The target was Replication initiator protein A (partial) from Bacillota.

Target sequence: MNDTYNNSTNHNHSNHTNHQQTEFNNDALKFQVLEELPQQLQDYLNKFEIREIRIIKSVLLKGKKSFNNAHDTYYRLEDVEFEIVSVLKRFKAMLLQKNETIEAMQGYLMQSIKAELEEIHALNMRRQNMKQHNIFNQ

Starting nanobody, numbered sequentially along the chain: QLQLVESGGGLVQAGGSMRLSCAASGSIIFPVAGWHRQAPGKQRELVAAIHGDRPDYDDSVKGRFTISRDNTKNTVYLQMNSLKVEDTAVYYCARKDNPYIVDLYWGQGTQVTVSS

Here is the predicted structure of the unmutated complex.
């Protein structure tokens, strides 16, 4: 099983483009899409097709926005980049196991991202409550 | 008691620029600040936040808006460039001790209207 989506699924040779120049142009387009994301996300997502990267990025940003607006928090992707990469790795493994596409499973990804943010947030809130409890016990 | 006062709003033509200011009373410097906006009929949304000097932006304003702070004046700014009609909203500043908790202090808002 090839996790990299072996690009033998094809650069659409009907364009008759120089293969090296097409790959260079694709790398430049990937950089433009990825450059605003944290480094850990850039490193992991660089293996995906540009179409897939755009979908995942949209879901990540919408999930963050939705979470912050609902909770009046200011989480940044940089603050949670390792946890989000872990979610994406499990998501990719699930897609491969079930032979599903990113397009079909956007809702699953959205719920997975929000659930991870809820867990991180719950931990942060519990740590804050423990600090207040310790002050009162002194 | 902390009071946050926004200023700098008004009417501007599309493509124009405007700078909002949010001055806080007293000497307490909050490490986290943000700008939110609420357009008519829409929910309030976070537009930009800053923790220390590390900013973060909503995708709809990235590259056009810049959040900054001046702790000597206890003031937070939002520089808005290349304004669009969609940027029309009441803009609220907020201050927080911590980006992850729900408690925050709000200003009363300043209207920004972008005309075509």
């Amino acid at each position: 099983m090839n996790d990299t989506y072996n690009n033998s699924t094809n650069h659409n040779h009907s364009n008759h483009t120089n293969h090296q120049q097409t790959e260079f142009n694709n790398d430049a387009l990937k950089f433009q899409v990825l450059e605003e994301l944290p480094q850990q996300l850039q490193d992991y997502l660089n293996k995906f097709e540009i179409r897939e990267i755009r979908i995942i990025k949209s879901v990540l940003l919408k999930g963050k926005k939705s979470f912050n607006n609902a909770h009046d928090t200011y989480y940044r992707l940089e603050d949670v980049e390792f946890e989000i990469v872990s979610v994406l790795k499990r998501f990719k493994a699930m897609l491969l196991q079930k032979n599903e596409t990113i397009e079909a499973m956007q809702g699953y990804l959205m719920q997975s991202i929000k659930a991870e943010l809820e867990e991180i947030h719950a931990l942060n809130m519990r740590r804050q409550n423990m600090k207040q409890h310790n002050i009162f016990n002194q | 008691q902390l009071q946050l006062v926004e200023s700098g709003g008004g009417l501007v033509q599309a493509g124009g620029s405007m700078r909002l200011s949010c001055a806080a009373s007293g000497s307490i410097i909050f490490p986290v600040a943000g700008w939110h906006r609420q357009a008519p009929g829409k929910q309030r949304e976070l537009v930009a936040a800053i923790h220390g000097d590390r900013p973060d932006y909503d995708d709809s304003v990235k590259g056009r808006f810049t959040i900054s702070r001046d702790n000597t004046k206890n003031t937070v700014y939002l520089q808005m460039n290349s304004l669009k009609v969609e940027d029309t909203a009441v803009y609220y500043c907020a201050r927080k001790d911590n980006p992850y908790i729900v408690d925050l202090y709000w200003g009363q808002g300043t209207q920004v209207t972008v005309s075509s």

All structures and outcomes described here were predicted computationally, and none was tested by experiment.

## Variant 1: P31E + N98Y + Y100F

Together, P31E + N98Y + Y100F were predicted to destabilize the complex relative to the starting nanobody, which remained the reference. In the binder's CDR3, Tyr100 had packed against target Tyr75, Asp79 and Asn124, whereas binder Asn98 only grazed target Gln128 and binder Pro31 had no steady partner. The variant could not be placed reliably, so no single replacement could be blamed.

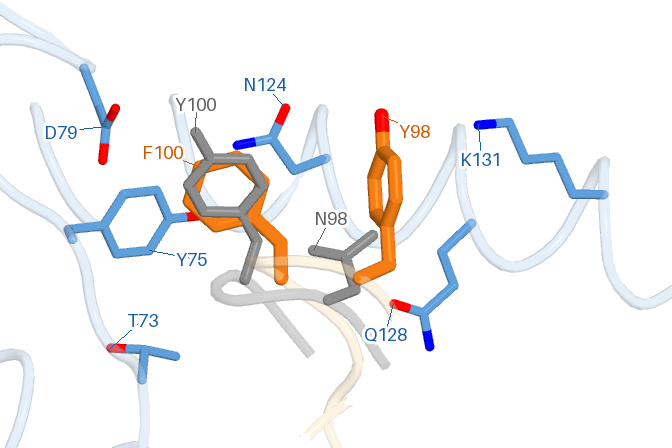
Y100F and N98Y near target Tyr75, Asp79, Asn124 and Gln128, with old side chains gray, new ones orange and target residues blue. The close-ups each come from a single predicted structure, whose polar contacts are dashed; the discussion ignores those that don't recur across predictions.

## Variant 2: V102P

V102P made the nanobody far more likely to bind, by the model. This CDR3 valine had only brushed target His71, Asp72 and His121, while proline settled against Met125 on a target helix. Proline also restricts the backbone, so it may have steadied the loop while adding nonpolar contact. This variant became the reference.

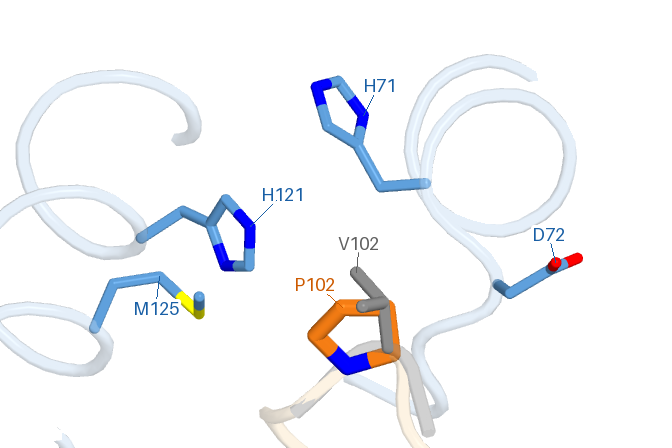
V102P beside target His71, Asp72, His121 and Met125.

## Variant 3: P31E + I101S + L104G

The combination P31E + I101S + L104G was predicted to stabilize the complex, and all three replacements were carried forward. The contacts did not explain the gain. Binder Ser101 barely reached target Met125 and Gln128, where isoleucine had packed, and binder Gly104 gave up leucine's contact with target Asp72. Position 31 in CDR1 still had no steady partner.

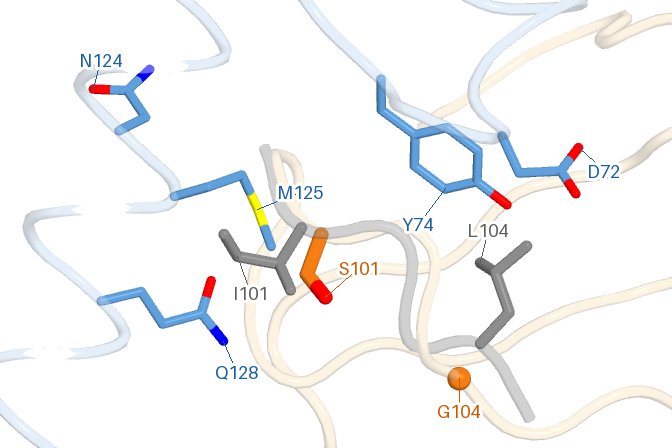
I101S and L104G with target Asp72, Met125 and Gln128.

## Variant 4: D58A + N98S + S101K

With D58A + N98S + S101K, the model rated binding far less likely than for the reference. Alanine removed the salt bridge from binder Asp58 to target Lys65, and serine lost the hydrogen bond from binder Asn98 to target Gln128. Binder Lys101 did pack against that glutamine, but its neighbor Tyr100 lost hydrogen bonds to target Asp79 and His121. These polar losses probably outweighed the added packing, although their separate costs were unknown.

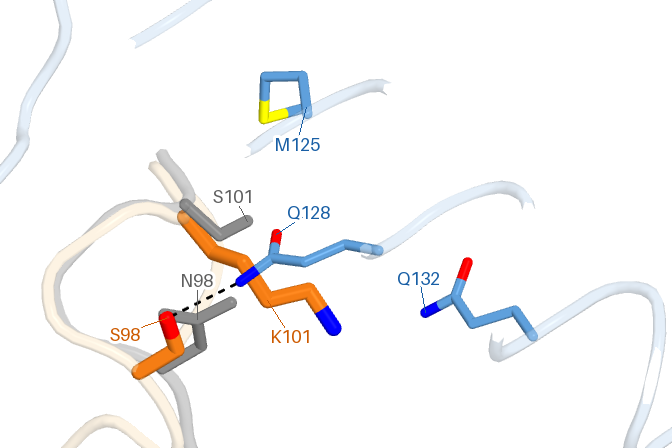
S101K and N98S near target Met125, Gln128 and Gln132.

## Variant 5: P102G

P102G left the predicted stability about unchanged, and the reference kept proline. Glycine lost the packing against target Met125, while binder Trp106 gained contact with target Asp72. Since flexible glycine did about as well as proline, neither rigidity nor the methionine contact could fully explain variant 2. Valine may simply have suited this part of the loop poorly.

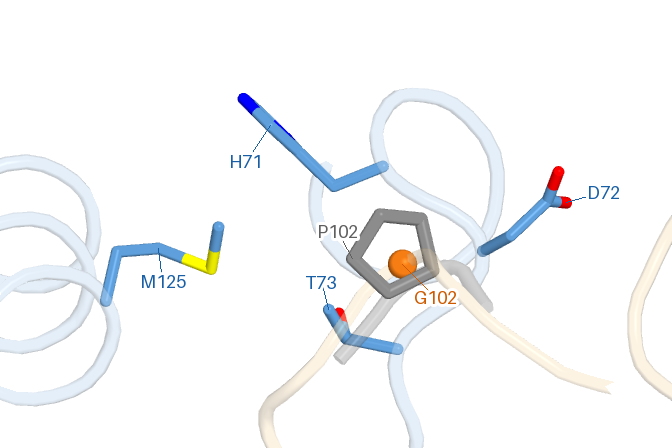
P102G beside target His71, Asp72, Thr73 and Met125.

## Variant 6: V32L + A33F + R54W

A large destabilization was predicted for V32L + A33F + R54W. In CDR1, position 32 still packed against target Tyr74 and position 33 still grazed it. Replacing binder Arg54 removed a positive charge close to target Arg76, which would ordinarily help. However, binder Tyr100 lost its hold on target Asp79 and His121, despite new contact with target Gln128. The added bulk may have shifted CDR3.

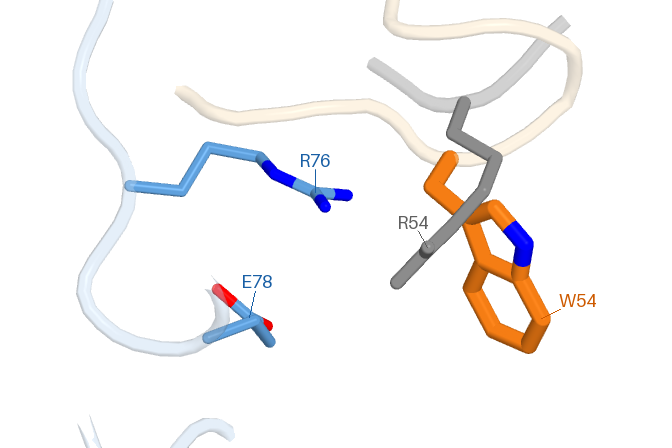
R54W next to target Arg76 and Glu78.

## Variant 7: I29S + A33S + H51Y

The nanobody carrying I29S + A33S + H51Y was less likely to bind, by the model. Binder Tyr51 retained histidine's hydrogen bond to the backbone of target Tyr74 and its packing against target Arg76, and it added packing against target Tyr74. Neither CDR1 position made substantial contact before or after. The contacts offered no clear cause for the decline.

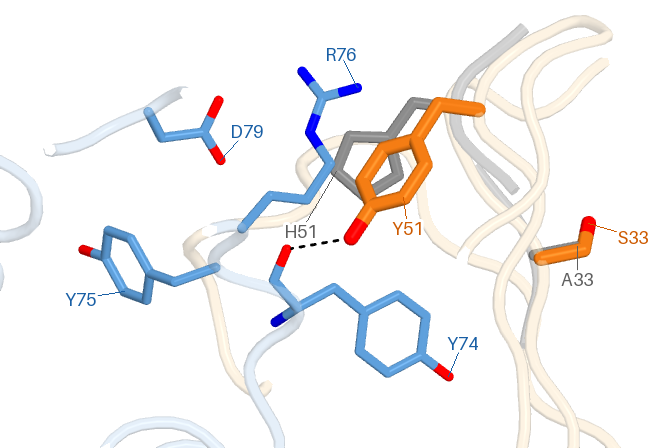
H51Y and A33S with target Tyr74, Tyr75 and Arg76.

## Variant 8: S101I

S101I, which restored the starting residue, was predicted to stabilize the complex and gave the new reference. Isoleucine packed against target Met125 and Gln128, which serine had scarcely reached, and binder Tyr100 gained a backbone hydrogen bond to target Tyr75. A larger nonpolar side chain apparently suited this helix face. By inference, the gain in variant 3 had come from P31E, L104G or both.

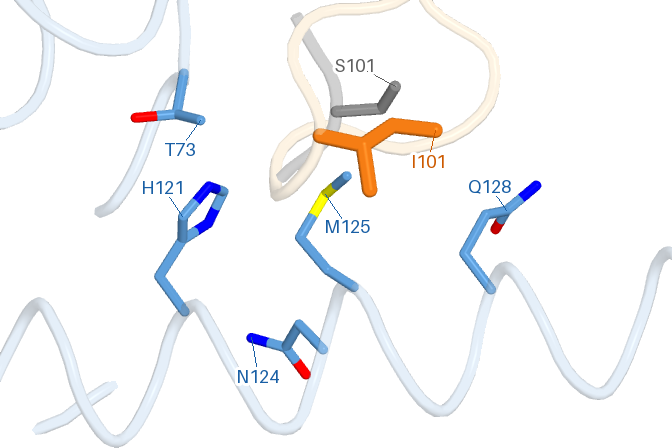
S101I near target Asn124, Met125 and Gln128.

## Variant 9: Y100V

Y100V lowered the modelled likelihood of binding. Valine still packed against target Tyr75 and Asn124, but lost the packing and hydrogen bond with target Asp79 and the backbone hydrogen bonds to target Tyr75 and His121. Binder Asn98 and Ile101 also lost interactions with target Gln128 and Met125, respectively. The long, hydroxyl-bearing tyrosine therefore seemed to help seat the surrounding loop.

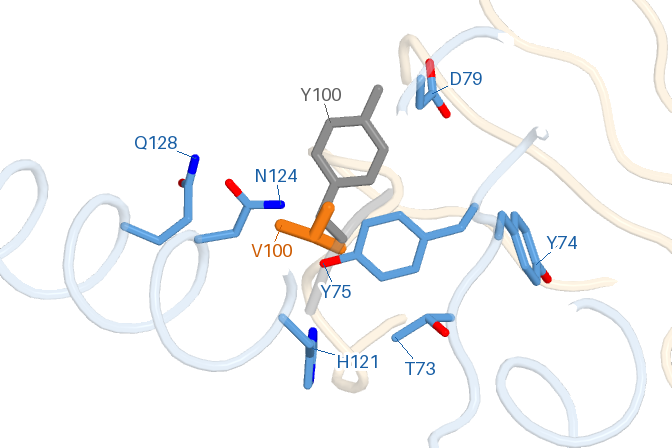
Y100V among target Tyr75, Asp79, His121 and Asn124.

## Variant 10: A94V + K96L + Y100N

A94V + K96L + Y100N was predicted to destabilize the complex severely, and no reliable binding arrangement emerged. In the reference, binder Lys96 hydrogen-bonded to the backbone of target Asp72 and lay against target Tyr74, which binder Ala94 only grazed. Leucine lacks lysine's amino group, and asparagine lacks the ring of binder Tyr100. Either loss could have mattered, but the three replacements were not separated.

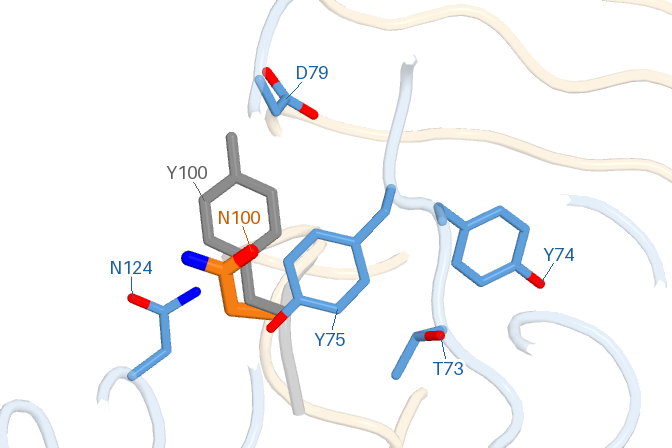
Y100N with target Tyr75, Asp79 and Asn124.

## Variant 11: P102D

By the model, P102D made binding less likely. Aspartate exchanged proline's packing against target Met125 for a hydrogen bond to target His121. Glycine had lost the same packing without evident cost, so the charge was the likelier problem. A carboxylate is costly to remove from water, and target Asp72 lay nearby.

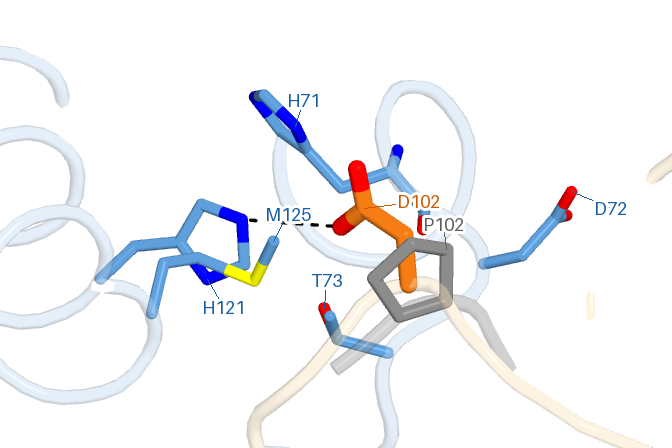
P102D beside target Asp72, His121 and Met125.

## Variant 12: I101D

The model predicted that I101D would destabilize the complex. Aspartate lost isoleucine's packing against target Met125 and Gln128. Hydrogen bonds also disappeared between binder Asn98 and target Gln128, and between binder Tyr100 and target Tyr75 and Asp79. Both serine and aspartate had now fallen short of isoleucine, consistent with a preference for nonpolar bulk.

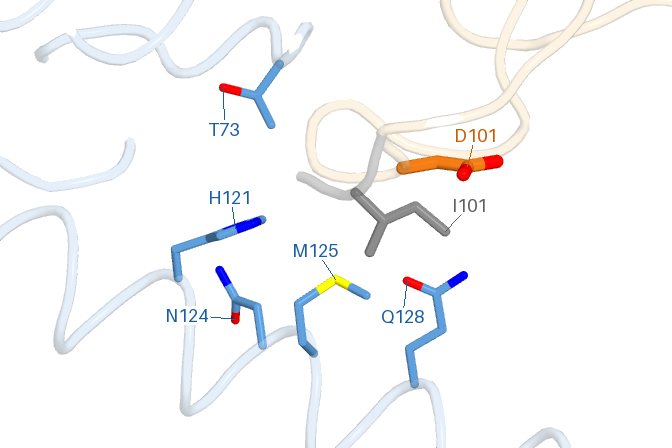
I101D near target Asn124, Met125 and Gln128.

## Variant 13: H51Y

On its own, H51Y left the nanobody less likely to bind in the model. Both side chains hydrogen-bonded to the backbone of target Tyr74 and packed against target Tyr74 and Arg76, so the contacts did not account for the difference. The smaller histidine ring may have fitted better, which could also partly explain variant 7.

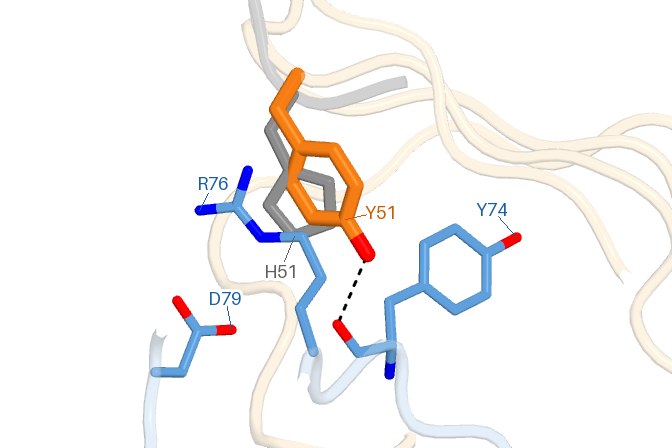
H51Y with target Tyr74, Arg76 and Asp79.

## Variant 14: D56Y

D56Y was predicted to destabilize the complex greatly. This CDR2 aspartate had formed a salt bridge with target Lys64 and packed against target Arg76. Tyrosine touched both and hydrogen-bonded to the lysine, but could not pair with its charge. Binder His51 also lost its contacts with target Tyr74 and Arg76, suggesting that the large ring disturbed its surroundings.

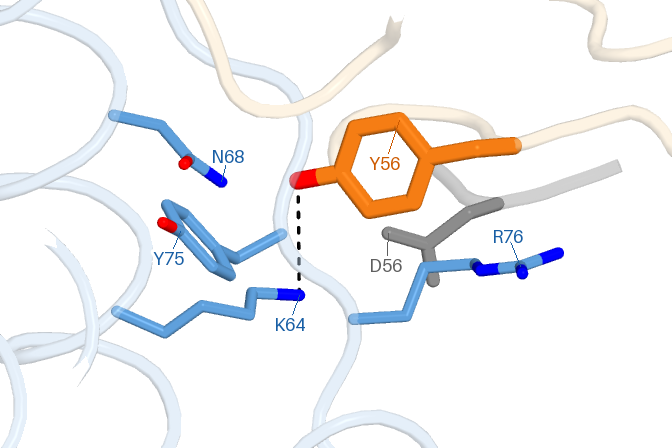
D56Y next to target Lys64, Asn68 and Arg76.

## Variant 15: D56T

Binding was less likely with D56T than with the reference, by the model. Threonine lost the salt bridge to target Lys64 and only skimmed target Arg76, while binder His51 stopped packing against target Tyr74. Both neutral replacements pointed to the value of the negative charge, with tyrosine's bulk probably adding a further penalty.

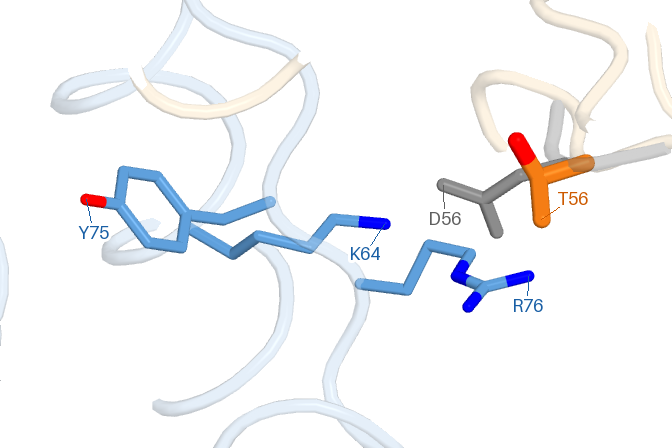
D56T near target Lys64, Tyr75 and Arg76.

## Variant 16: D58T + N98T + P99F

D58T + N98T + P99F made the nanobody far less likely to bind, according to the model, which could not position it with confidence. In the reference, binder Asp58 paired with target Lys65, binder Asn98 hydrogen-bonded to target Gln128, and binder Pro99 shared a backbone hydrogen bond with target Tyr74. Variant 4 had also altered binder positions 58 and 98, but neither variant isolated their effects.

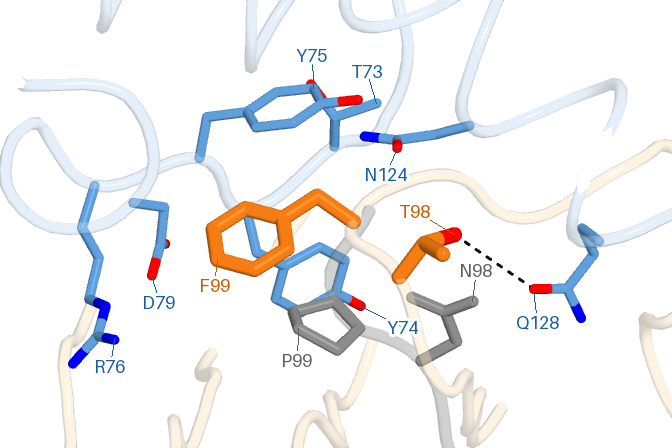
P99F and N98T with target Tyr74, Tyr75 and Gln128.

## Variant 17: A49F

A49F made little difference to predicted stability and was not retained. In CDR2, phenylalanine kept alanine's contact with target Tyr74 and also reached target Arg76, while binder Leu46 gained contact with target Asn68. Binder His51, however, lost its interactions with target Tyr74 and Arg76. The gains and losses apparently cancelled.

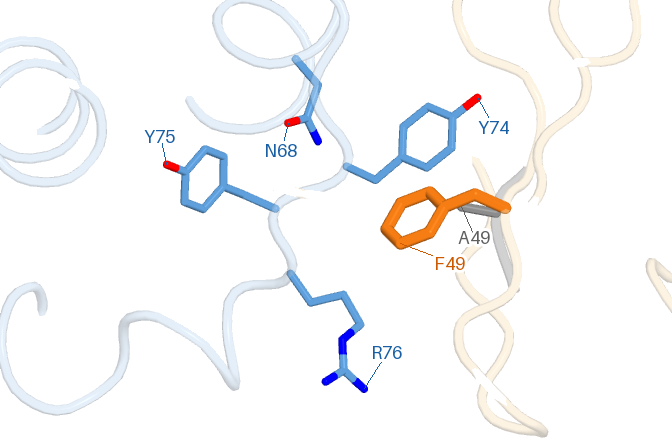
A49F beside target Asn68, Tyr74 and Arg76.

## The final design

Variant 8 was the best overall. It differed from the start by P31E + V102P + L104G and was far more likely to bind, by the model, with a confidently predicted interface.

Final sequence: QLQLVESGGGLVQAGGSMRLSCAASGSIIFEVAGWHRQAPGKQRELVAAIHGDRPDYDDSVKGRFTISRDNTKNTVYLQMNSLKVEDTAVYYCARKDNPYIPDGYWGQGTQVTVSS

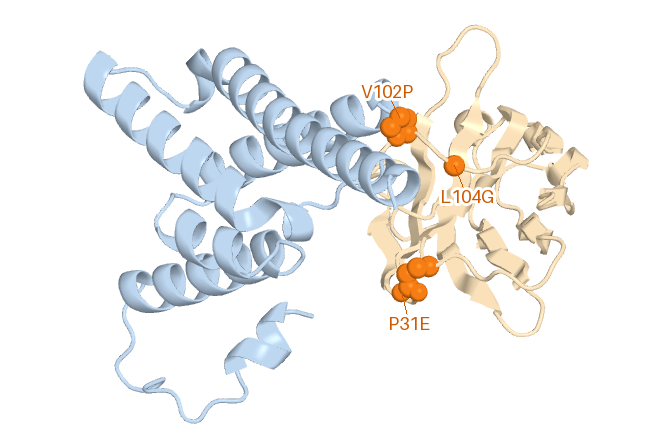
The whole final complex, with the target pale blue, the binder pale orange and the side chains that differ from the start as orange spheres.

The predictions favored a binder that surrounded Tyr74 in a target loop. Binder Val32, His36, Leu46, Ala49, His51, Lys96 and Pro99 all contacted it, through packing, hydrogen bonds or both. Nearby, binder Asp56 paired with target Lys64, and binder Glu45 and Asp58 with target Lys65. Binder Arg44 and Lys62 paired with target Asp72 and Glu36, respectively. Of these charged binder positions, only 56 was tested alone, and it favored the acidic residue.

In CDR3, the predictions favored tyrosine at 100 to reach target Asp79, nonpolar isoleucine at 101 against target Met125 and Gln128, and proline or glycine at 102. They disfavored valine at 100, small polar residues at 101, valine or aspartate at 102, and tyrosine at binder positions 51 and 56. Extra aromatic bulk brought no predicted gain, whereas the best design combined a closely fitting CDR3 with intact salt bridges.